# Mutating a minibinder against an alpha-L-iduronidase-like protein

Target, an alpha-L-iduronidase-like protein from Clupeocephala (possibly one domain of it): MDLCQSHLMAQTLKAALPVPSVLLVHVCAQSKEVPDQVNGVRFITITKGQVLIIWKDHCIGTKCIKTYEVEFSKDETAFQRINQRETIFTYYTYSPESLEVSGYYRVRAVDYWGRNGEYSVTEKYSENW

Starting binder, 90 residues: QEEKEEEAQELLEELIELLEELKDDLDEDIAEALKQLIEHFSDIMSSNDNYDEEEIEELIPELRSFKATLRKLLKKMKRKKKSKKKAKRR

Computed backbone of the complex, before any changes:
Amino acid sequence: MDLCQSHLMAQTLKAALPVPSVLLVHVCAQSKEVPDQVNGVRFITITKGQVLIIWKDHCIGTKCIKTYEVEFSKDETAFQRINQRETIFTYYTYSPESLEVSGYYRVRAVDYWGRNGEYSVTEKYSENW
Amino acid sequence: QEEKEEEAQELLEELIELLEELKDDLDEDIAEALKQLIEHFSDIMSSNDNYDEEEIEELIPELRSFKATLRKLLKKMKRKKKSKKKAKRR
């Protein structure tokens, strides 16, 4: 059992009780702290110009995250959001029409109250073609 | 309805099988990350004993998309193994 379940139980439960787990899973109380920093950004080349980006959120499975924000930059000078659709899952398949996927990526979590976690360590993807 | 819940469960089982076929060809940390993602899908489905129909409807396209991605990856890995075997004989 990791720290996320302990934090969730502490945040959403005022009384120590064997509450039906369905209610606890669906109740998402606002944490005092912003979302944790995402880590472990890794890449899997699917085909030319298409990369699967995966990461870890050690609080995976909580219902407090509204979306992850995935950003890309060719040279680290200007990052742009690449996932236009919201996602609560720790992956994103990037398939731009330009086929230009080599560059730098970072990810952060955003909670239901609009508070941002710290961006992941920036990771470089270099397509081998 | 009940058909959508069955479809989601079948998709999850297919993802598990795909990961089992892929895991020996992936770096351990990548395979672990994919396993954790699949467990996340499973937790959403099982933690909500009576899922909201909207949650299942949103989950199914996600499962289908990820399945398609893993199938592409598996096909790539099988082609890579075939080429490696052929080169070794040379």

The binder's second and third helices lay across target strands bearing Arg42, Ile44, Ile46, Ile54 and Tyr91, and against a loop bearing Phe89. All structures and verdicts here came from computed predictions, with no affinity measured. Each mutant was compared with the parent sequence, the best design up to then.

## H40I + F66W

Binder His40 touched target Ile60, Ile88 and Phe89, and Phe66 lay against target Tyr91. The mutant came out far behind in the prediction. Ile40 only grazed Phe89, while Trp66 reached Leu52 and hydrogen-bonded to Tyr91. The binder shifted and lost hydrophobic contacts elsewhere, which may have outweighed those gains.

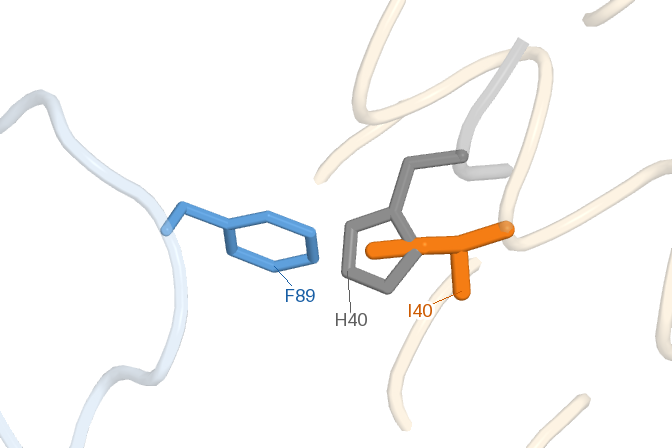
H40I by target Phe89, old binder overlaid on the new pose, with old side chains gray, new ones orange and target residues blue. Throughout, dashed lines are the polar contacts of just the one model drawn; the discussion ignores those that don't recur across predictions.

## S47I + F66L

Binder Ser47, in a loop, had no lasting target contact, while Phe66 met target Tyr91. The pair was predicted to be harmless. Ile47 found target His26 and Leu66 still touched Tyr91, so a smaller hydrophobe seemed adequate here. The parent sequence stayed.

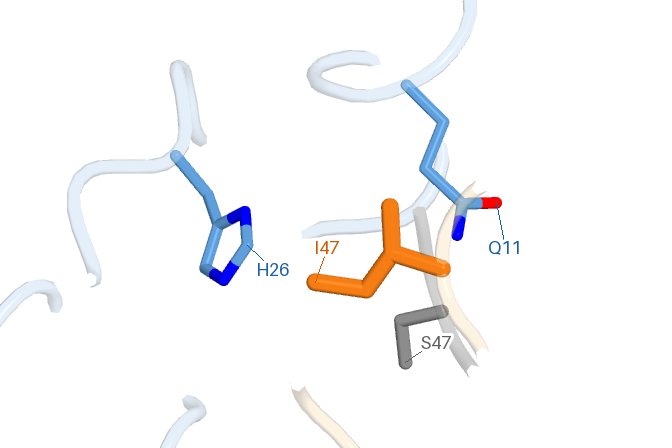
S47I with target Gln11 and His26, old binder overlaid on the new pose.

## A33Q + I44A

In helix 2, binder Ala33 touched target Ile54 and Lys56, and binder Ile44 touched Phe89. This mutant was more likely to bind, by the model, and became the parent sequence. Gln33 kept alanine's contacts and hydrogen-bonded to the target's Gly40 backbone, while Ala44 still met Phe89. Binder Thr69 also gained a hydrogen bond to Thr93. The added polar anchoring may have helped, though neither mutation was tested alone.

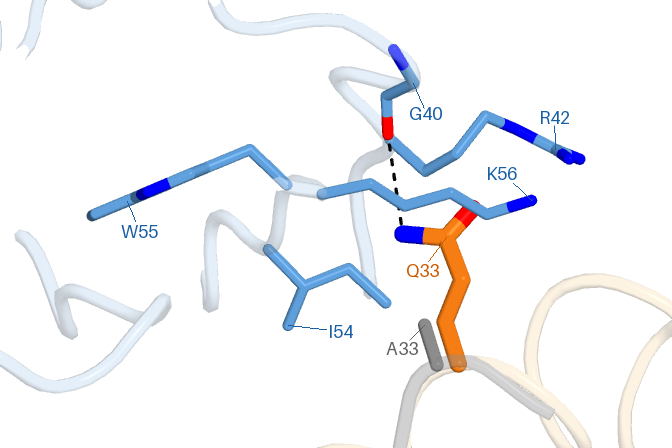
A33Q among target Gly40, Arg42, Ile54, Trp55 and Lys56.

## D27N + I30L

Binder Asp27 now formed a salt bridge with target Arg42, and Ile30 rested on target Arg42 and Ile44. The prediction put the mutant well behind. Leu30 kept both contacts, but neutral Asn27 lost its partner, and binder Asp29 also let go of Arg42. Lost charge pairing was a plausible cause.

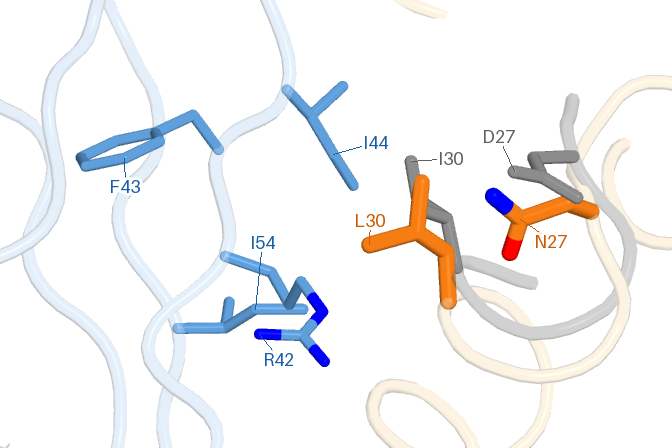
D27N + I30L beside target Arg42, Phe43, Ile44 and Ile54.

## L34Y + E62N

Binder Leu34 sat on target Ile44 and Ile54, while Glu62 touched Phe89 and hydrogen-bonded with Tyr91. The changes were predicted to be very harmful. The model could not place the binder reliably. Tyrosine may have crowded the isoleucines, or asparagine fallen short of Tyr91.

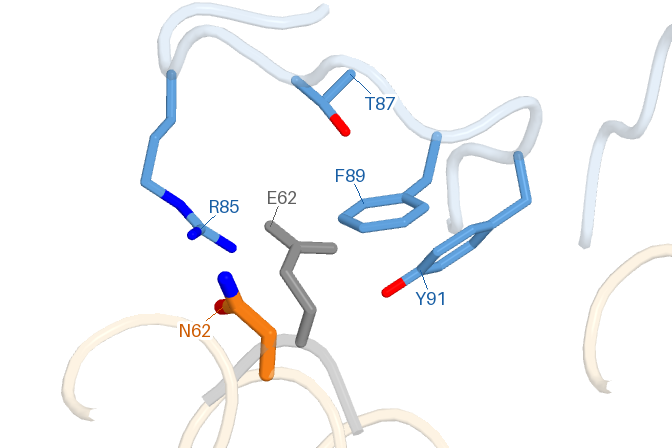
E62N overlaid on the parent pose, with target Arg85, Thr87, Phe89 and Tyr91.

## D27T + F66L

Binder Asp27 paired with target Arg42, and Phe66 by now spanned target Leu52 and Tyr91. By the model, this mutant was much less likely to bind. Thr27 held no steady contact, and Leu66 kept only Tyr91. F66L had been tolerated earlier, which pointed toward the missing salt bridge, although that was in a different background.

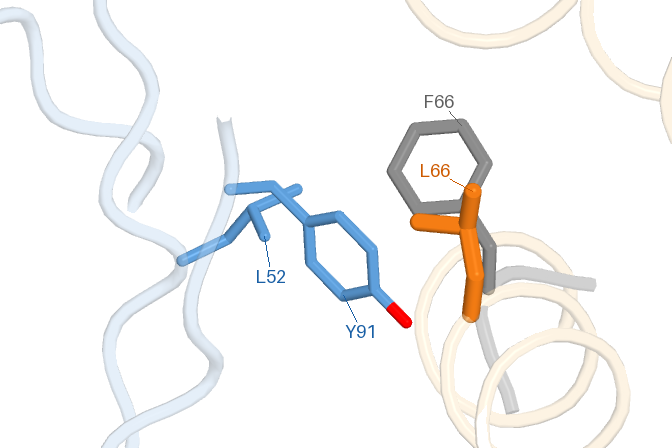
F66L next to target Leu52 and Tyr91.

## F41Y + L73D

Binder Phe41 contacted target Phe89 and Tyr91, and Leu73 covered target Ile44 and Ile46. The pair fell far behind in the prediction, with no dependable binding arrangement. A carboxylate against isoleucines would be costly to strip of water, though the added tyrosine hydroxyl could also have mattered.

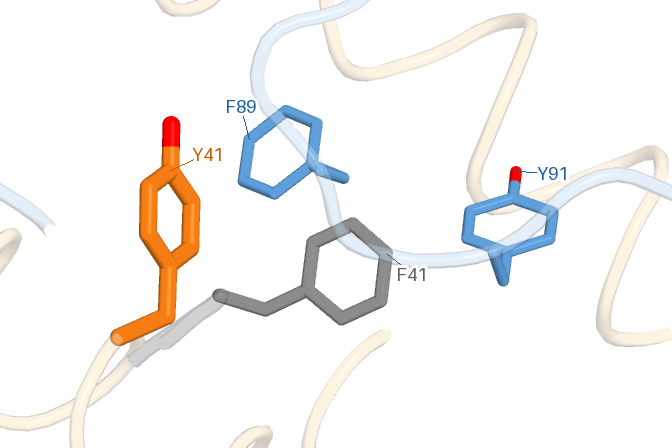
F41Y overlaid on the parent pose, with target Phe89 and Tyr91.

## T69F + L73Y

Binder Thr69 touched target Ile46 and Leu52 and hydrogen-bonded to Thr93, a turn away from Leu73 on target Ile44 and Ile46. Predicted binding became far less likely, and the binder's placement was uncertain. The rings may have been too bulky for this flat strand surface, and phenylalanine could not supply threonine's hydrogen bond.

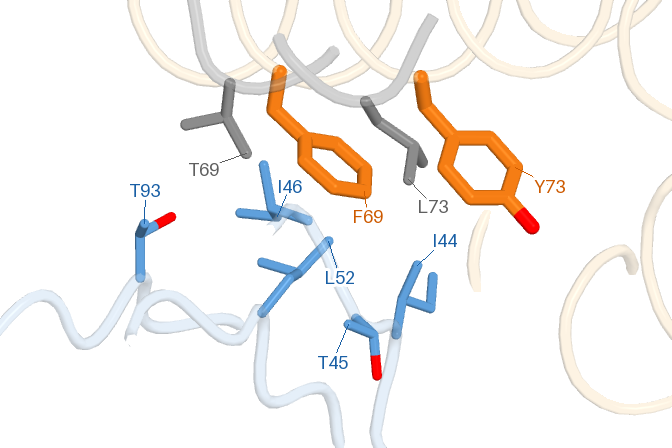
T69F + L73Y by target Ile44, Thr45, Ile46, Leu52 and Thr93.

## N50D + Y51K

Binder loop residues Asn50 and Tyr51 had no steady hold on the target. The mutant came out level in the prediction and was not kept. Neither new residue engaged the target, which probably explained the tolerance for charge.

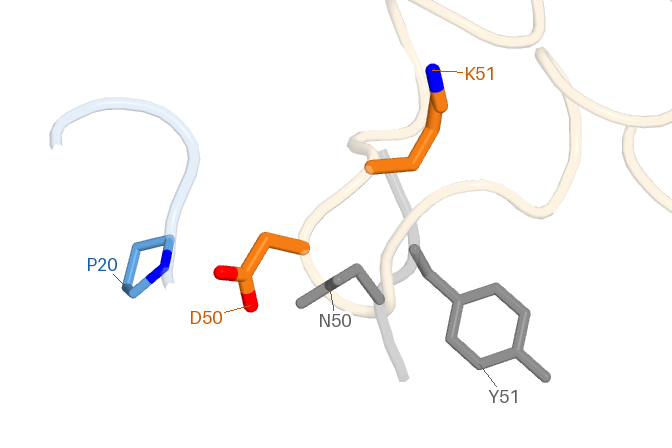
N50D + Y51K with target Pro20, old binder overlaid on the new pose.

## D29E + L34K

Binder Asp29 made a salt bridge with target Arg42, and Leu34 lay on target Ile44 and Ile54. The model judged the pair severely harmful and gave no trustworthy pose. Glutamate preserved the charge, so lysine on a hydrophobic patch was the likelier problem.

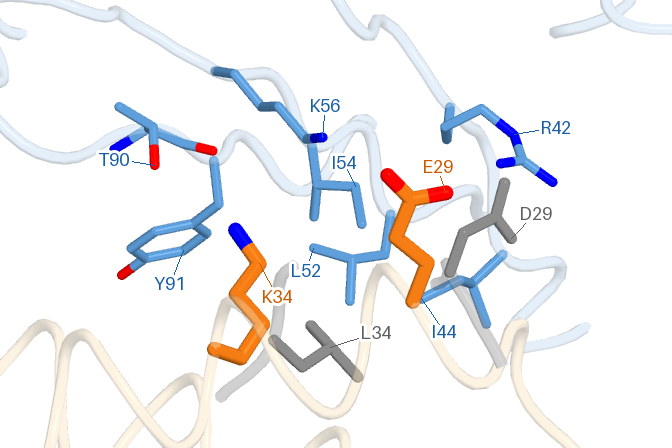
D29E + L34K overlaid on the parent pose, with target Arg42, Ile44, Leu52, Ile54, Lys56, Thr90 and Tyr91.

## N50D + L73N

Binder Asn50 had no regular partner, whereas Leu73 covered target Ile44 and Ile46. This mutant trailed badly in the prediction. Asn73 kept Ile44 and hydrogen-bonded to the target's Thr45 backbone, but lost Ile46, and the binder's Asp27 salt bridge broke. Since N50D had appeared in a harmless pair, the polar residue at 73 was probably responsible.

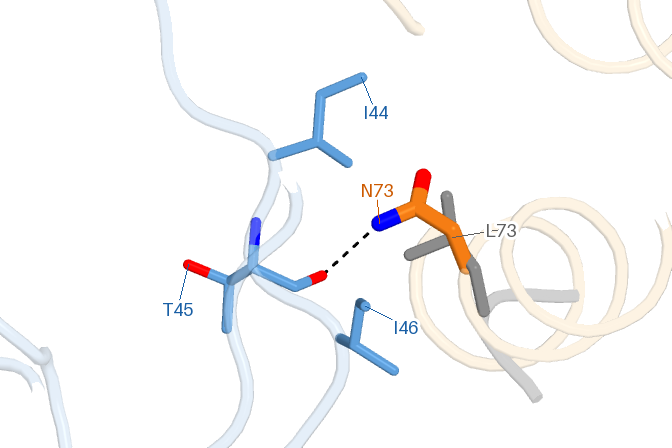
L73N beside target Ile44, Thr45 and Ile46.

## L37K + L73F

Binder Leu37 touched target Tyr91, and Leu73 sat on target Ile44 and Ile46. The mutant was far less likely to bind, by the model. Phe73 kept both isoleucines, while Lys37 left Tyr91 for Thr90 and a salt bridge with target Asp57. The binder moved and Gln33 lost its hydrogen bond, suggesting that the new charge pair did not make up for the disturbed fit.

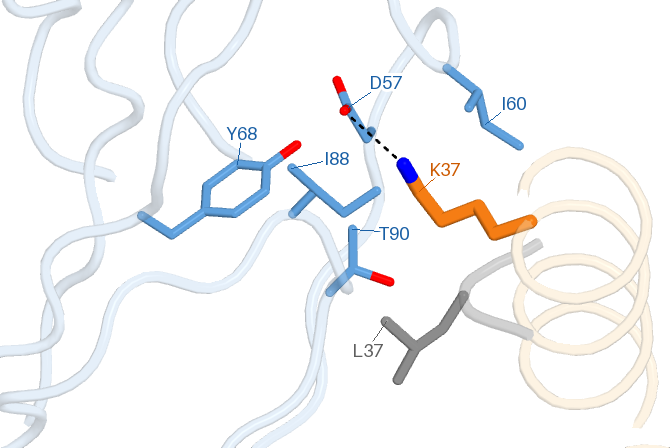
L37K with target Asp57, Ile60, Tyr68, Ile88 and Thr90, old binder overlaid on the new pose.

## I30W + H40K

Binder Ile30 leaned on target Arg42 and Ile44, and His40 on target Ile60 and Phe89. These mutations were predicted to do great harm, leaving the complex poorly defined. Tryptophan's bulk or lysine's charge near hydrophobic residues could have been responsible.

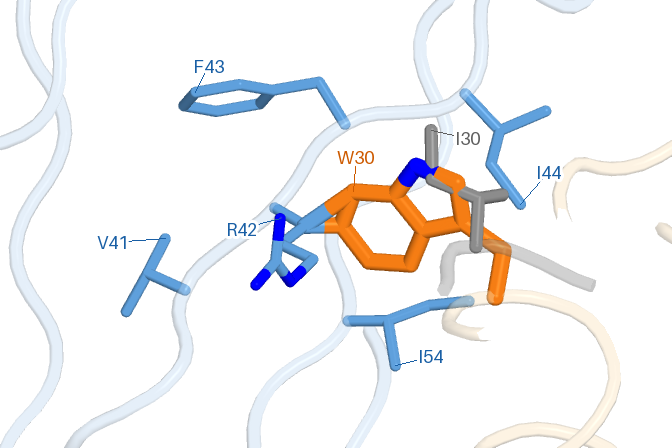
I30W by target Val41, Arg42, Phe43, Ile44 and Ile54.

## I30L + L73K

Binder Ile30 and Leu73 both touched target Ile44, with Arg42 and Ile46 as their respective other partners. The mutant came out far behind, with no credible modelled pose. Lysine likely suited the isoleucines poorly, but I30L had also been in an earlier losing pair and could not be cleared.

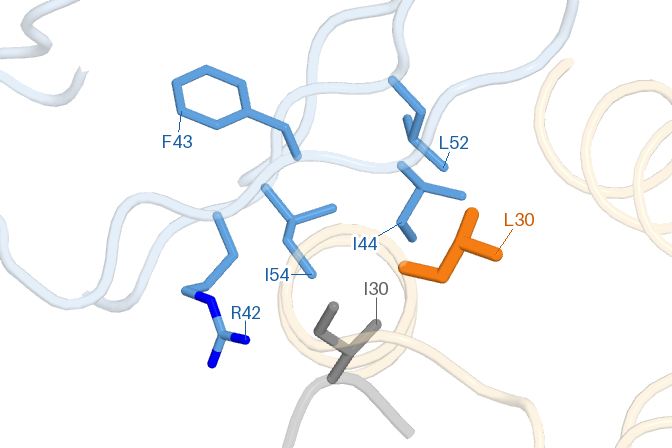
I30L overlaid on the parent pose, with target Arg42, Phe43, Ile44, Leu52 and Ile54.

## L37I + L73I

Binder Leu37 met target Tyr91, and Leu73 met target Ile44 and Ile46. The mutant came out ahead in the prediction and became the parent sequence. Both isoleucines kept those contacts, with Ile37 adding target Ile54 and Thr90, and Ile73 adding Leu52. Branching nearer the backbone may have fitted the strands better at unchanged size, though the credit belonged to the pair.

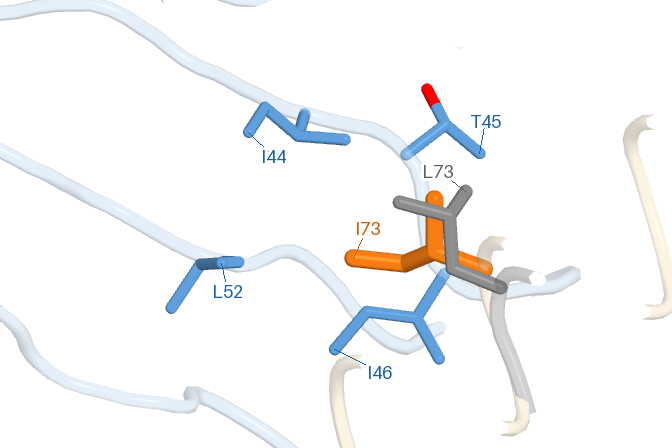
L73I against target Ile44, Thr45, Ile46 and Leu52.

## F41L + Y51W

Binder Phe41 bridged target Phe89 and Tyr91, while Tyr51 had no stable contact. The pair was predicted to be harmful, if less drastically than the earlier losses. Leu41 kept only Phe89, binder His40 lost Ile60, and Trp51 found no partner. Losing the ring at 41 was the likelier cause.

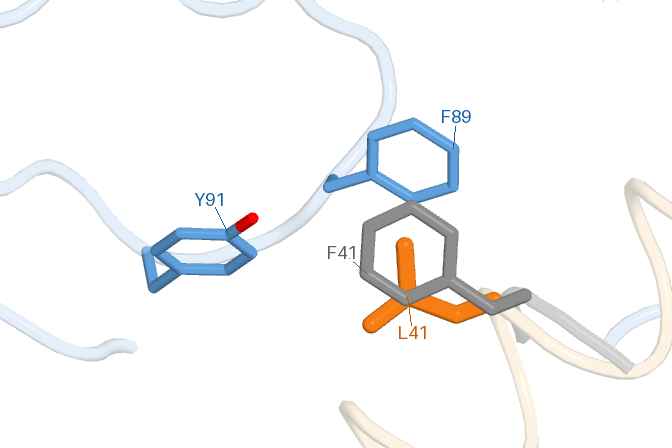
F41L beside target Phe89 and Tyr91.

## The resulting design

The best design carried A33Q + L37I + I44A + L73I. It came out far ahead of the start, with a confidently predicted interface.

Final sequence: QEEKEEEAQELLEELIELLEELKDDLDEDIAEQLKQIIEHFSDAMSSNDNYDEEEIEELIPELRSFKATLRKILKKMKRKKKSKKKAKRR

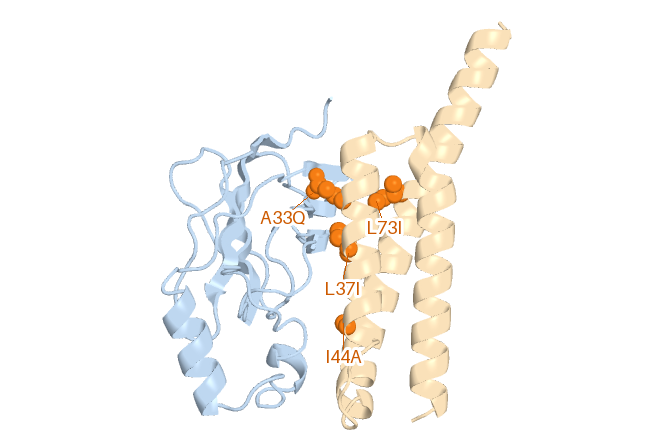
The final complex, with the target pale blue, the binder pale orange and mutated side chains as orange spheres.

## What this target wants

The predictions favored medium-sized aliphatic residues over target Ile44, Ile46, Leu52 and Ile54: binder Ile30, Leu34, Ile37 and Ile73. Around target Phe89 and Tyr91, they favored keeping the rings of binder His40 and Phe41, with a hydrophobe such as Phe66 nearby.

The favored polar contacts were binder Asp27 with target Arg42, Gln33 with the Gly40 backbone, Glu62 with Tyr91, and Thr69 with Thr93. Binder loop positions 47, 50 and 51 looked tolerant.

The model argued against removing the acid at binder position 27, putting charged or polar residues at 34, 37 or 73, and adding large rings at 30, 34, 69 or 73. Because mutations came in pairs, these preferences at single positions remain inferences.